Researcher: The binder covers a patch of loops, strands and helices on a divergent 4Fe-4S mono-cluster domain-containing protein.

The target's sequence is: MDKELLDAGYRVYTGEKIDVYFNTTLCQHSGNCVRGNSKLFNLKRKPWIMPDNVESTVVQQVIDTCPSGALKYRTK

The starting minibinder is: GAEAAEAALSPAARRRVEIIREMFIAEIHDRRSDLRRARKTSARLARRNKRMINQAKRKARRMLRPLPRARRKAERYARQPD

Co-folded model of the target and the binder:
Amino acid sequence: MDKELLDAGYRVYTGEKIDVYFNTTLCQHSGNCVRGNSKLFNLKRKPWIMPDNVESTVVQQVIDTCPSGALKYRTK
Amino acid sequence: GAEAAEAALSPAARRRVEIIREMFIAEIHDRRSDLRRARKTSARLARRNKRMINQAKRKARRMLRPLPRARRKAERYARQPD
Repeated sequence: MDKELLDAGYRVYTGEKIDVYFNTTLCQHSGNCVRGNSKLFNLKRKPWIMPDNVESTVVQQVIDTCPSGALKYRTK
Repeated sequence: GAEAAEAALSPAARRRVEIIREMFIAEIHDRRSDLRRARKTSARLARRNKRMINQAKRKARRMLRPLPRARRKAERYARQPD
């Protein structure tokens, strides 16, 4: 796990090949990222981010297209 | 008033308000799960998770201030015990 991101207020959603970090404080609430891939992001689900539901390259592609710093990832 | 204005929101604006509310509820829910686990293993982690829950509650209050209906729904959830 990335200690610097955790200390900055990100919550980790762990996966086998990739971890996703989300920071509510930085979120712009546009919804574009979370609407783009419902297997990865689903607000009706607990937990709402599940990195293992898609290929790790898909996780990277989706997060790379998000304009805010609210989403980050770390490959393993 | 503010309640009538909220009820008159366009479909697009209403959907944005719902996304905001749902994201805060999801964050608080996930952090409460982390807090429950941390209380069993580490007081430091428990304090960190409690702090993050409180920050999420404060941000929800600020962002939903002009939207009393959405704010009340989020506050009802937030008033549950951590």

Modeller: Its second and third helices face that patch. Every structure and binding outcome here is computed, and none is measured.

Researcher: Binder Asp34 forms a salt bridge with target Arg11. Does glutamate in place of Asp34 give better predicted affinity?

Modeller: No, far poorer, and no reliable binding pose emerges. Glutamate keeps the charge but is one carbon longer, so reach probably matters here.

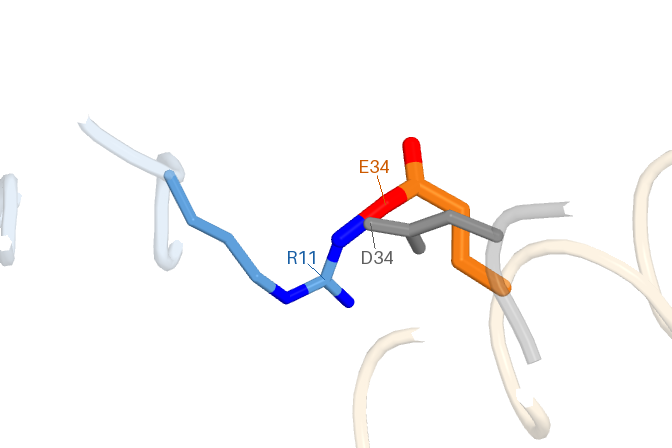
Glutamate in place of binder Asp34 beside target Arg11, with the old side chain gray, the new one orange and the target blue. Throughout, dashed lines are the polar contacts of just the one model drawn; the text follows the consensus of the predictions, so the two can differ.

Researcher: Binder Arg16 hydrogen-bonds to the backbone of target His29. Binder Arg31 does likewise with target Gly9 and lies against target Arg11. Does a variant with histidine in place of Arg16 and aspartate in place of Arg31 lose affinity?

Modeller: Yes, much predicted affinity is lost, and the pose is uncertain. The shorter side chains may miss those backbone bonds, though their effects cannot be separated.

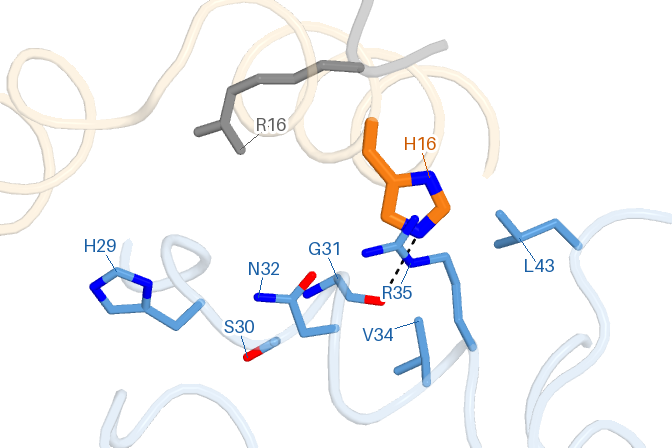
Histidine in place of binder Arg16, near target His29 and Arg35.

Researcher: Binder Glu18 has no steady contact, while binder His29 rests on target Lys46. Do arginine in place of Glu18 and serine in place of His29 improve recognition?

Modeller: No, predicted recognition worsens, without a dependable pose. Serine may be too small to cover Lys46, or the charge reversal may hurt.

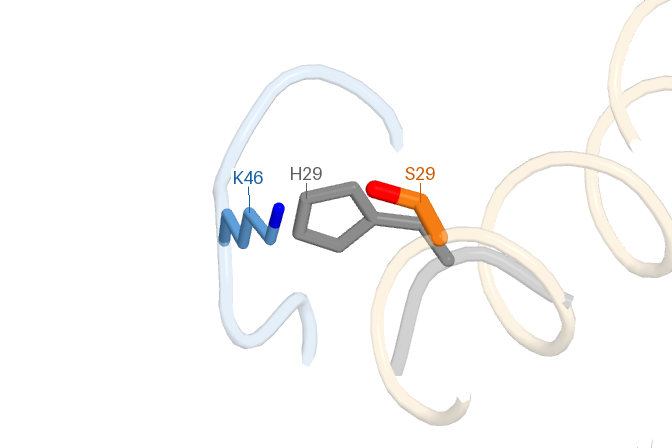
Serine in place of binder His29, beside target Lys46.

Researcher: Binder Ile20 touches target His29. Binder Asp30 hydrogen-bonds to target Tyr13 and Arg11 and touches Pro47. What is the effect of leucine in place of Ile20 with serine in place of Asp30?

Modeller: Unfavourable: modelled binding suffers. The new contacts are uncertain. Disrupting the aspartate's network is a plausible cause, but leucine may contribute.

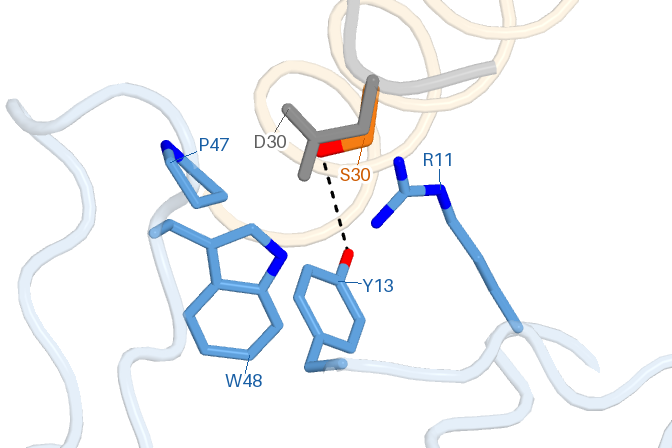
Serine in place of binder Asp30, near target Arg11, Tyr13 and Pro47.

Researcher: Binder Glu22 lies against target Leu43. Would arginine in place of Glu22, with glutamate in place of Arg31, the partner of target Gly9, make it bind any differently?

Modeller: Yes, more weakly in the prediction, with no clear pose. Glutamate cannot donate arginine's hydrogen bond, which may explain part of it.

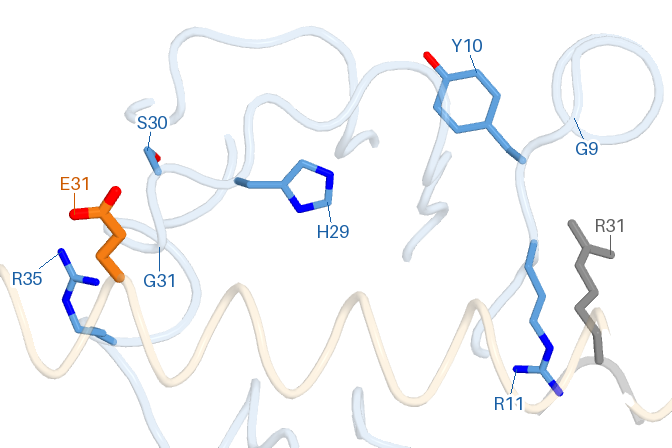
Glutamate in place of binder Arg31, overlaid on the earlier design's pose, with target Gly9, Tyr10 and Arg11.

Researcher: Binder Lys59 hydrogen-bonds to the backbone of target Thr24, Thr25 and Cys27. Does serine in place of Lys59 give better affinity, together with glutamine in place of binder His29, which touches target Lys46?

Modeller: No, poorer predicted affinity, and the placement is unresolved. Lysine's amine can reach several backbone carbonyls that serine probably cannot, although glutamine could also be responsible.

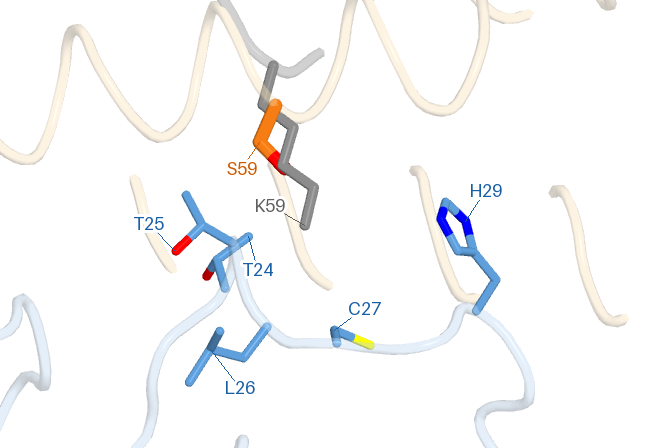
Serine in place of binder Lys59, near target Thr24, Thr25 and Cys27.

Researcher: Back at the salt bridge to target Arg11, does the variant with alanine in place of Asp34 lose affinity?

Modeller: Yes, computed affinity falls, with no trustworthy pose. Alanine cannot form the bridge. Since glutamate fares worse still, the position seems to need both charge and a short reach.

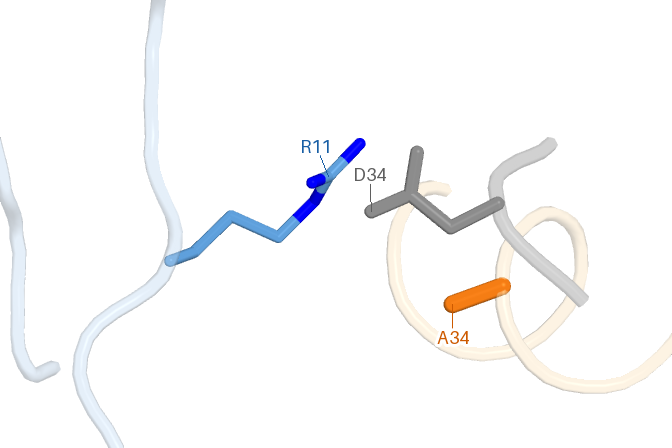
Alanine in place of binder Asp34, beside target Arg11.

Researcher: Do serine in place of binder His29 and leucine in place of Arg31 improve recognition? The originals touch target Lys46, Gly9 and Arg11.

Modeller: No, predicted recognition worsens sharply, and the contacts cannot be read reliably. Leucine's side chain cannot hydrogen-bond and serine offers little surface, so both may cost something.

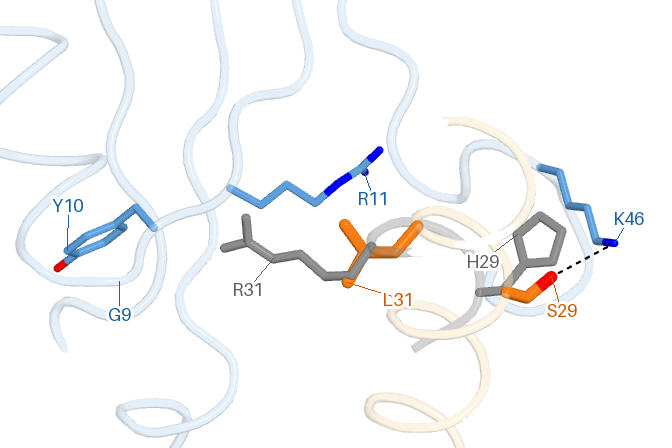
Leucine in place of binder Arg31 and serine in place of His29, with target Gly9, Arg11 and Lys46.

Researcher: Binder Ala26 sits against target Trp48, and binder Gln55 grazes target Thr25. Characterise the effect of glycine in place of Ala26 with glutamate in place of Gln55.

Modeller: Very unfavourable: modelled binding suffers greatly, leaving no convincing pose. Glycine removes the methyl facing the tryptophan and may loosen the helix. The added charge could matter too.

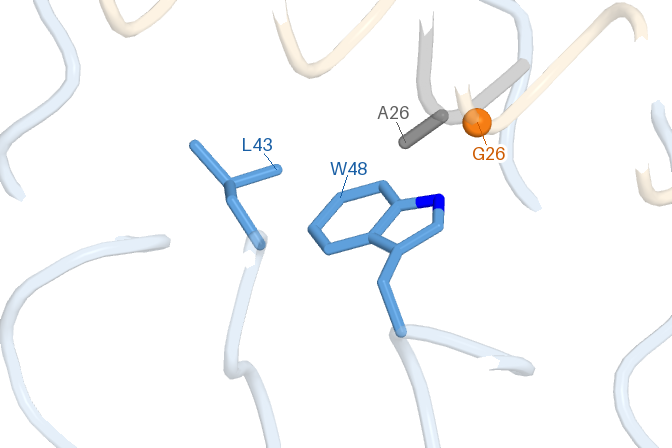
Glycine in place of binder Ala26, near target Leu43 and Trp48.

Researcher: The start remains the best design so far. Its Ile19 brushes target Arg35 and Leu43, and its Ala43 has no lasting contact. Would leucine in place of Ile19 and proline in place of Ala43 change binding?

Modeller: Yes, it is predicted to bind more strongly, and both replacements carry forward. Leu19 meets target His29, Pro43 has no steady partner, and binder Phe24 loses contact with target Thr24 and His29. Proline may bend the third helix, but these contacts do not clearly explain the gain.

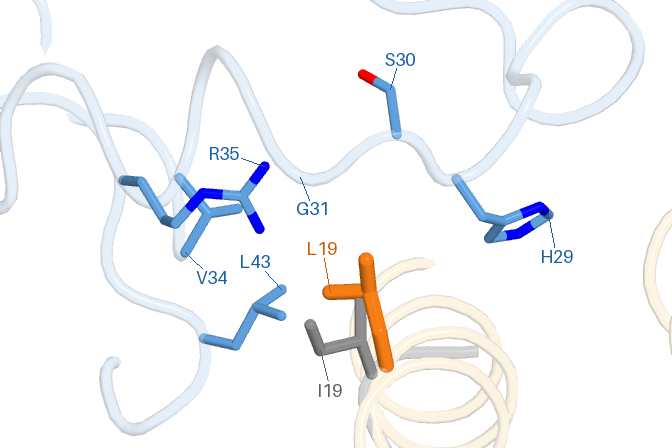
Leucine in place of binder Ile19, near target His29, Arg35 and Leu43.

Researcher: Binder Glu22 touches target Leu43, and binder Asp34 pairs with target Arg11. Do arginine in place of Glu22 and asparagine in place of Asp34 give better affinity than the best design so far has?

Modeller: No, far poorer predicted affinity, with an uncertain pose. Asparagine keeps aspartate's size without its charge, which fits a need for the salt bridge, though arginine may share the blame.

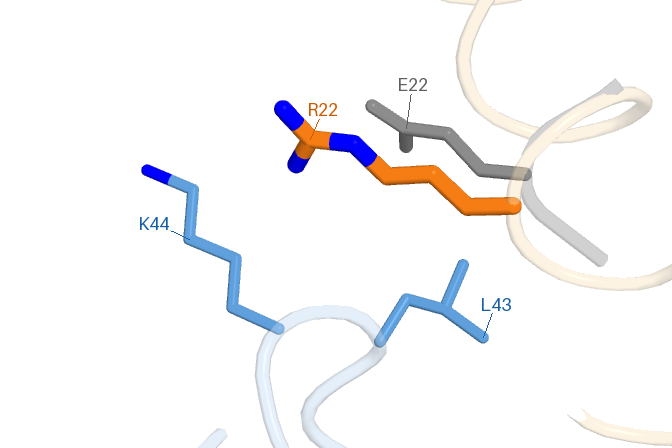
Arginine in place of binder Glu22, near target Leu43 and Lys44.

Researcher: Binder Ala56 only just reaches target Thr24. Does the variant with isoleucine in place of Ala56 lose affinity?

Modeller: No, it gains predicted affinity and becomes the best design so far. Ile56 nestles against Thr24, probably filling space that alanine leaves open. Other contacts shift too: binder Phe24 regains target His29, and binder Met23 trades target Phe22 for Val34.

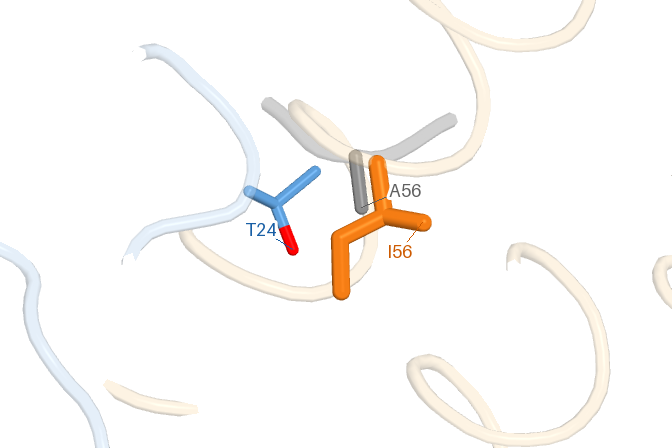
Isoleucine in place of binder Ala56, beside target Thr24.

Researcher: Binder Arg31 still bonds to target Gly9 and lies along Arg11. Does glutamine in place of Arg31, alone, improve recognition?

Modeller: No, predicted recognition worsens. Glutamine loses the bond and only skims Arg11. Arginine's length and hydrogen-bond donors both seem useful, consistent with the aspartate, glutamate and leucine variants.

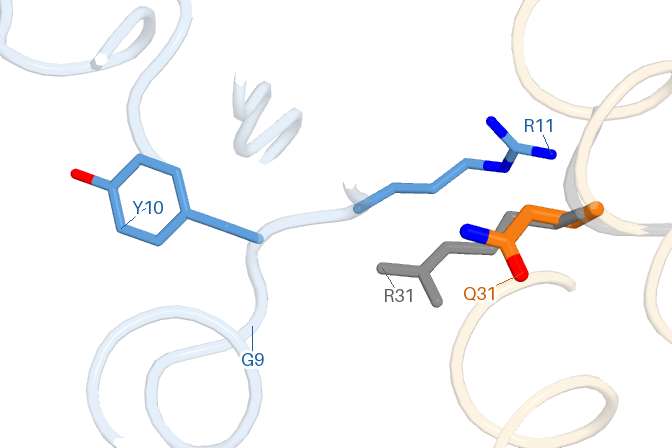
Glutamine in place of binder Arg31, near target Gly9, Tyr10 and Arg11.

Researcher: Binder Asp30 bonds to target Tyr13 and touches Arg11 and Pro47, while binder Ile56 covers target Thr24. What is the effect of valine in place of Asp30 with serine in place of Ile56?

Modeller: Strongly unfavourable for modelled binding. Valine keeps only the Arg11 contact, serine hardly reaches Thr24, and binder Glu27 loses its hydrogen bonds to target Thr24 and His29. Lost bonds and looser packing probably both contribute.

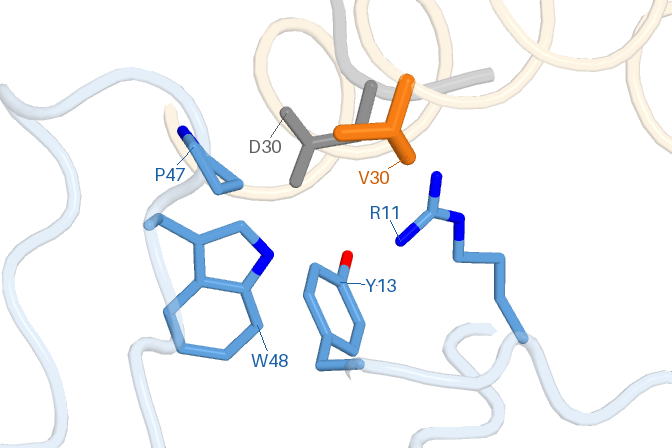
Valine in place of binder Asp30, near target Arg11, Tyr13 and Pro47.

Researcher: Binder Leu19 now touches target Gly31, Arg35 and Leu43, while binder Ala78, in the fourth helix, has no steady contact. Would isoleucine in place of Leu19 and methionine in place of Ala78 change binding?

Modeller: Yes, stronger binding is predicted, and both are kept. Ile19 retains only Arg35, and Met78 makes no stable contact, so the contacts leave this gain unexplained. Neither swap at position 19 is made alone, so isoleucine and leucine cannot be ranked.

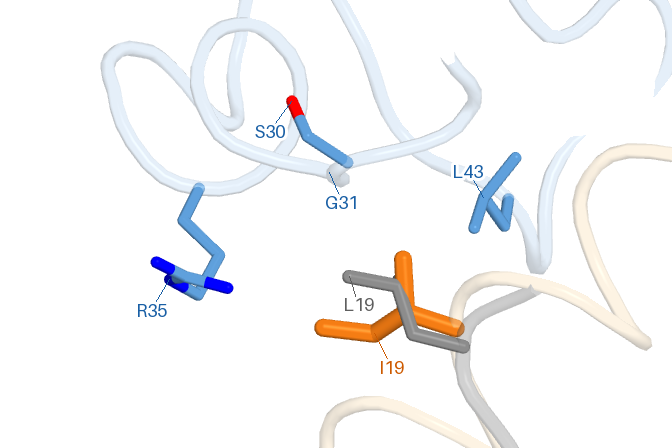
Isoleucine in place of binder Leu19, near target Gly31, Arg35 and Leu43.

Researcher: Binder Glu27 bonds to target Thr24 and His29 and touches Phe22. Binder Lys59 holds the target backbone at Thr24, Thr25 and Cys27. Do leucine in place of Glu27 and isoleucine in place of Lys59 give better affinity?

Modeller: No, far poorer predicted affinity. Leucine lies against target Phe22, Thr24 and Trp48, and isoleucine against target Thr25, but both positions lose their hydrogen bonds. Nonpolar contact apparently cannot compensate.

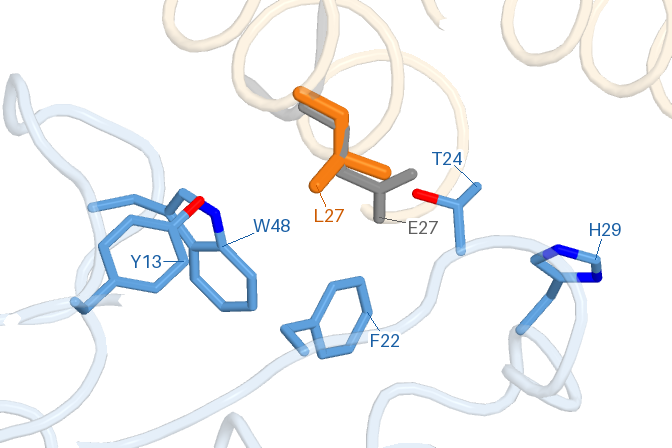
Leucine in place of binder Glu27, near target Phe22, Thr24, His29 and Trp48.

Researcher: Which design ranks highest overall?

Modeller: The one carrying Pro43, Ile56 and Met78, with isoleucine back at position 19. It is predicted to bind far better than the start, with a confidently modelled interface.

Its sequence is: GAEAAEAALSPAARRRVEIIREMFIAEIHDRRSDLRRARKTSPRLARRNKRMINQIKRKARRMLRPLPRARRKAERYMRQPD

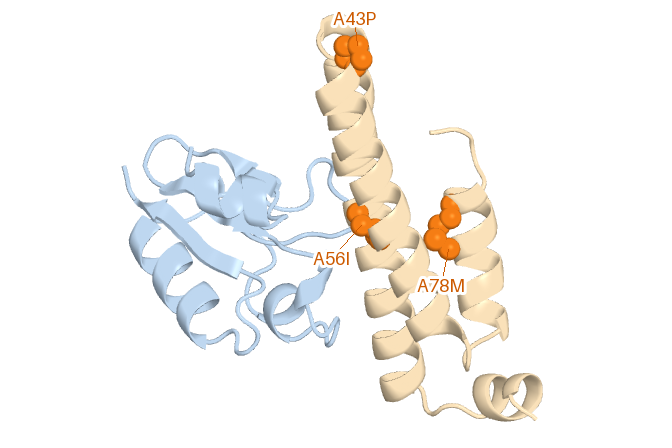
The final complex, with the target pale blue, the binder pale orange and side chains that differ from the start as orange spheres.

Researcher: What does this target want from a binder?

Modeller: The predictions favour precisely placed polar groups around a closely packed centre. Single replacements give the clearest evidence: a short acid at binder position 34 for target Arg11, arginine at 31 for the backbone of target Gly9, and a larger nonpolar side chain, isoleucine, at 56 against target Thr24.

Paired replacements suggest keeping binder Asp30 for target Tyr13, Glu27 for target Thr24 and His29, and Lys59 for the target backbone around Thr25. They also support binder Ala26 against target Trp48 and binder His29 against target Lys46. Binder Met23 and Phe24 add nonpolar contact with target His29, though neither is varied.

The predictions discourage lengthening or neutralising Asp34, shortening Arg31, and exchanging these hydrogen-bonding side chains for nonpolar ones.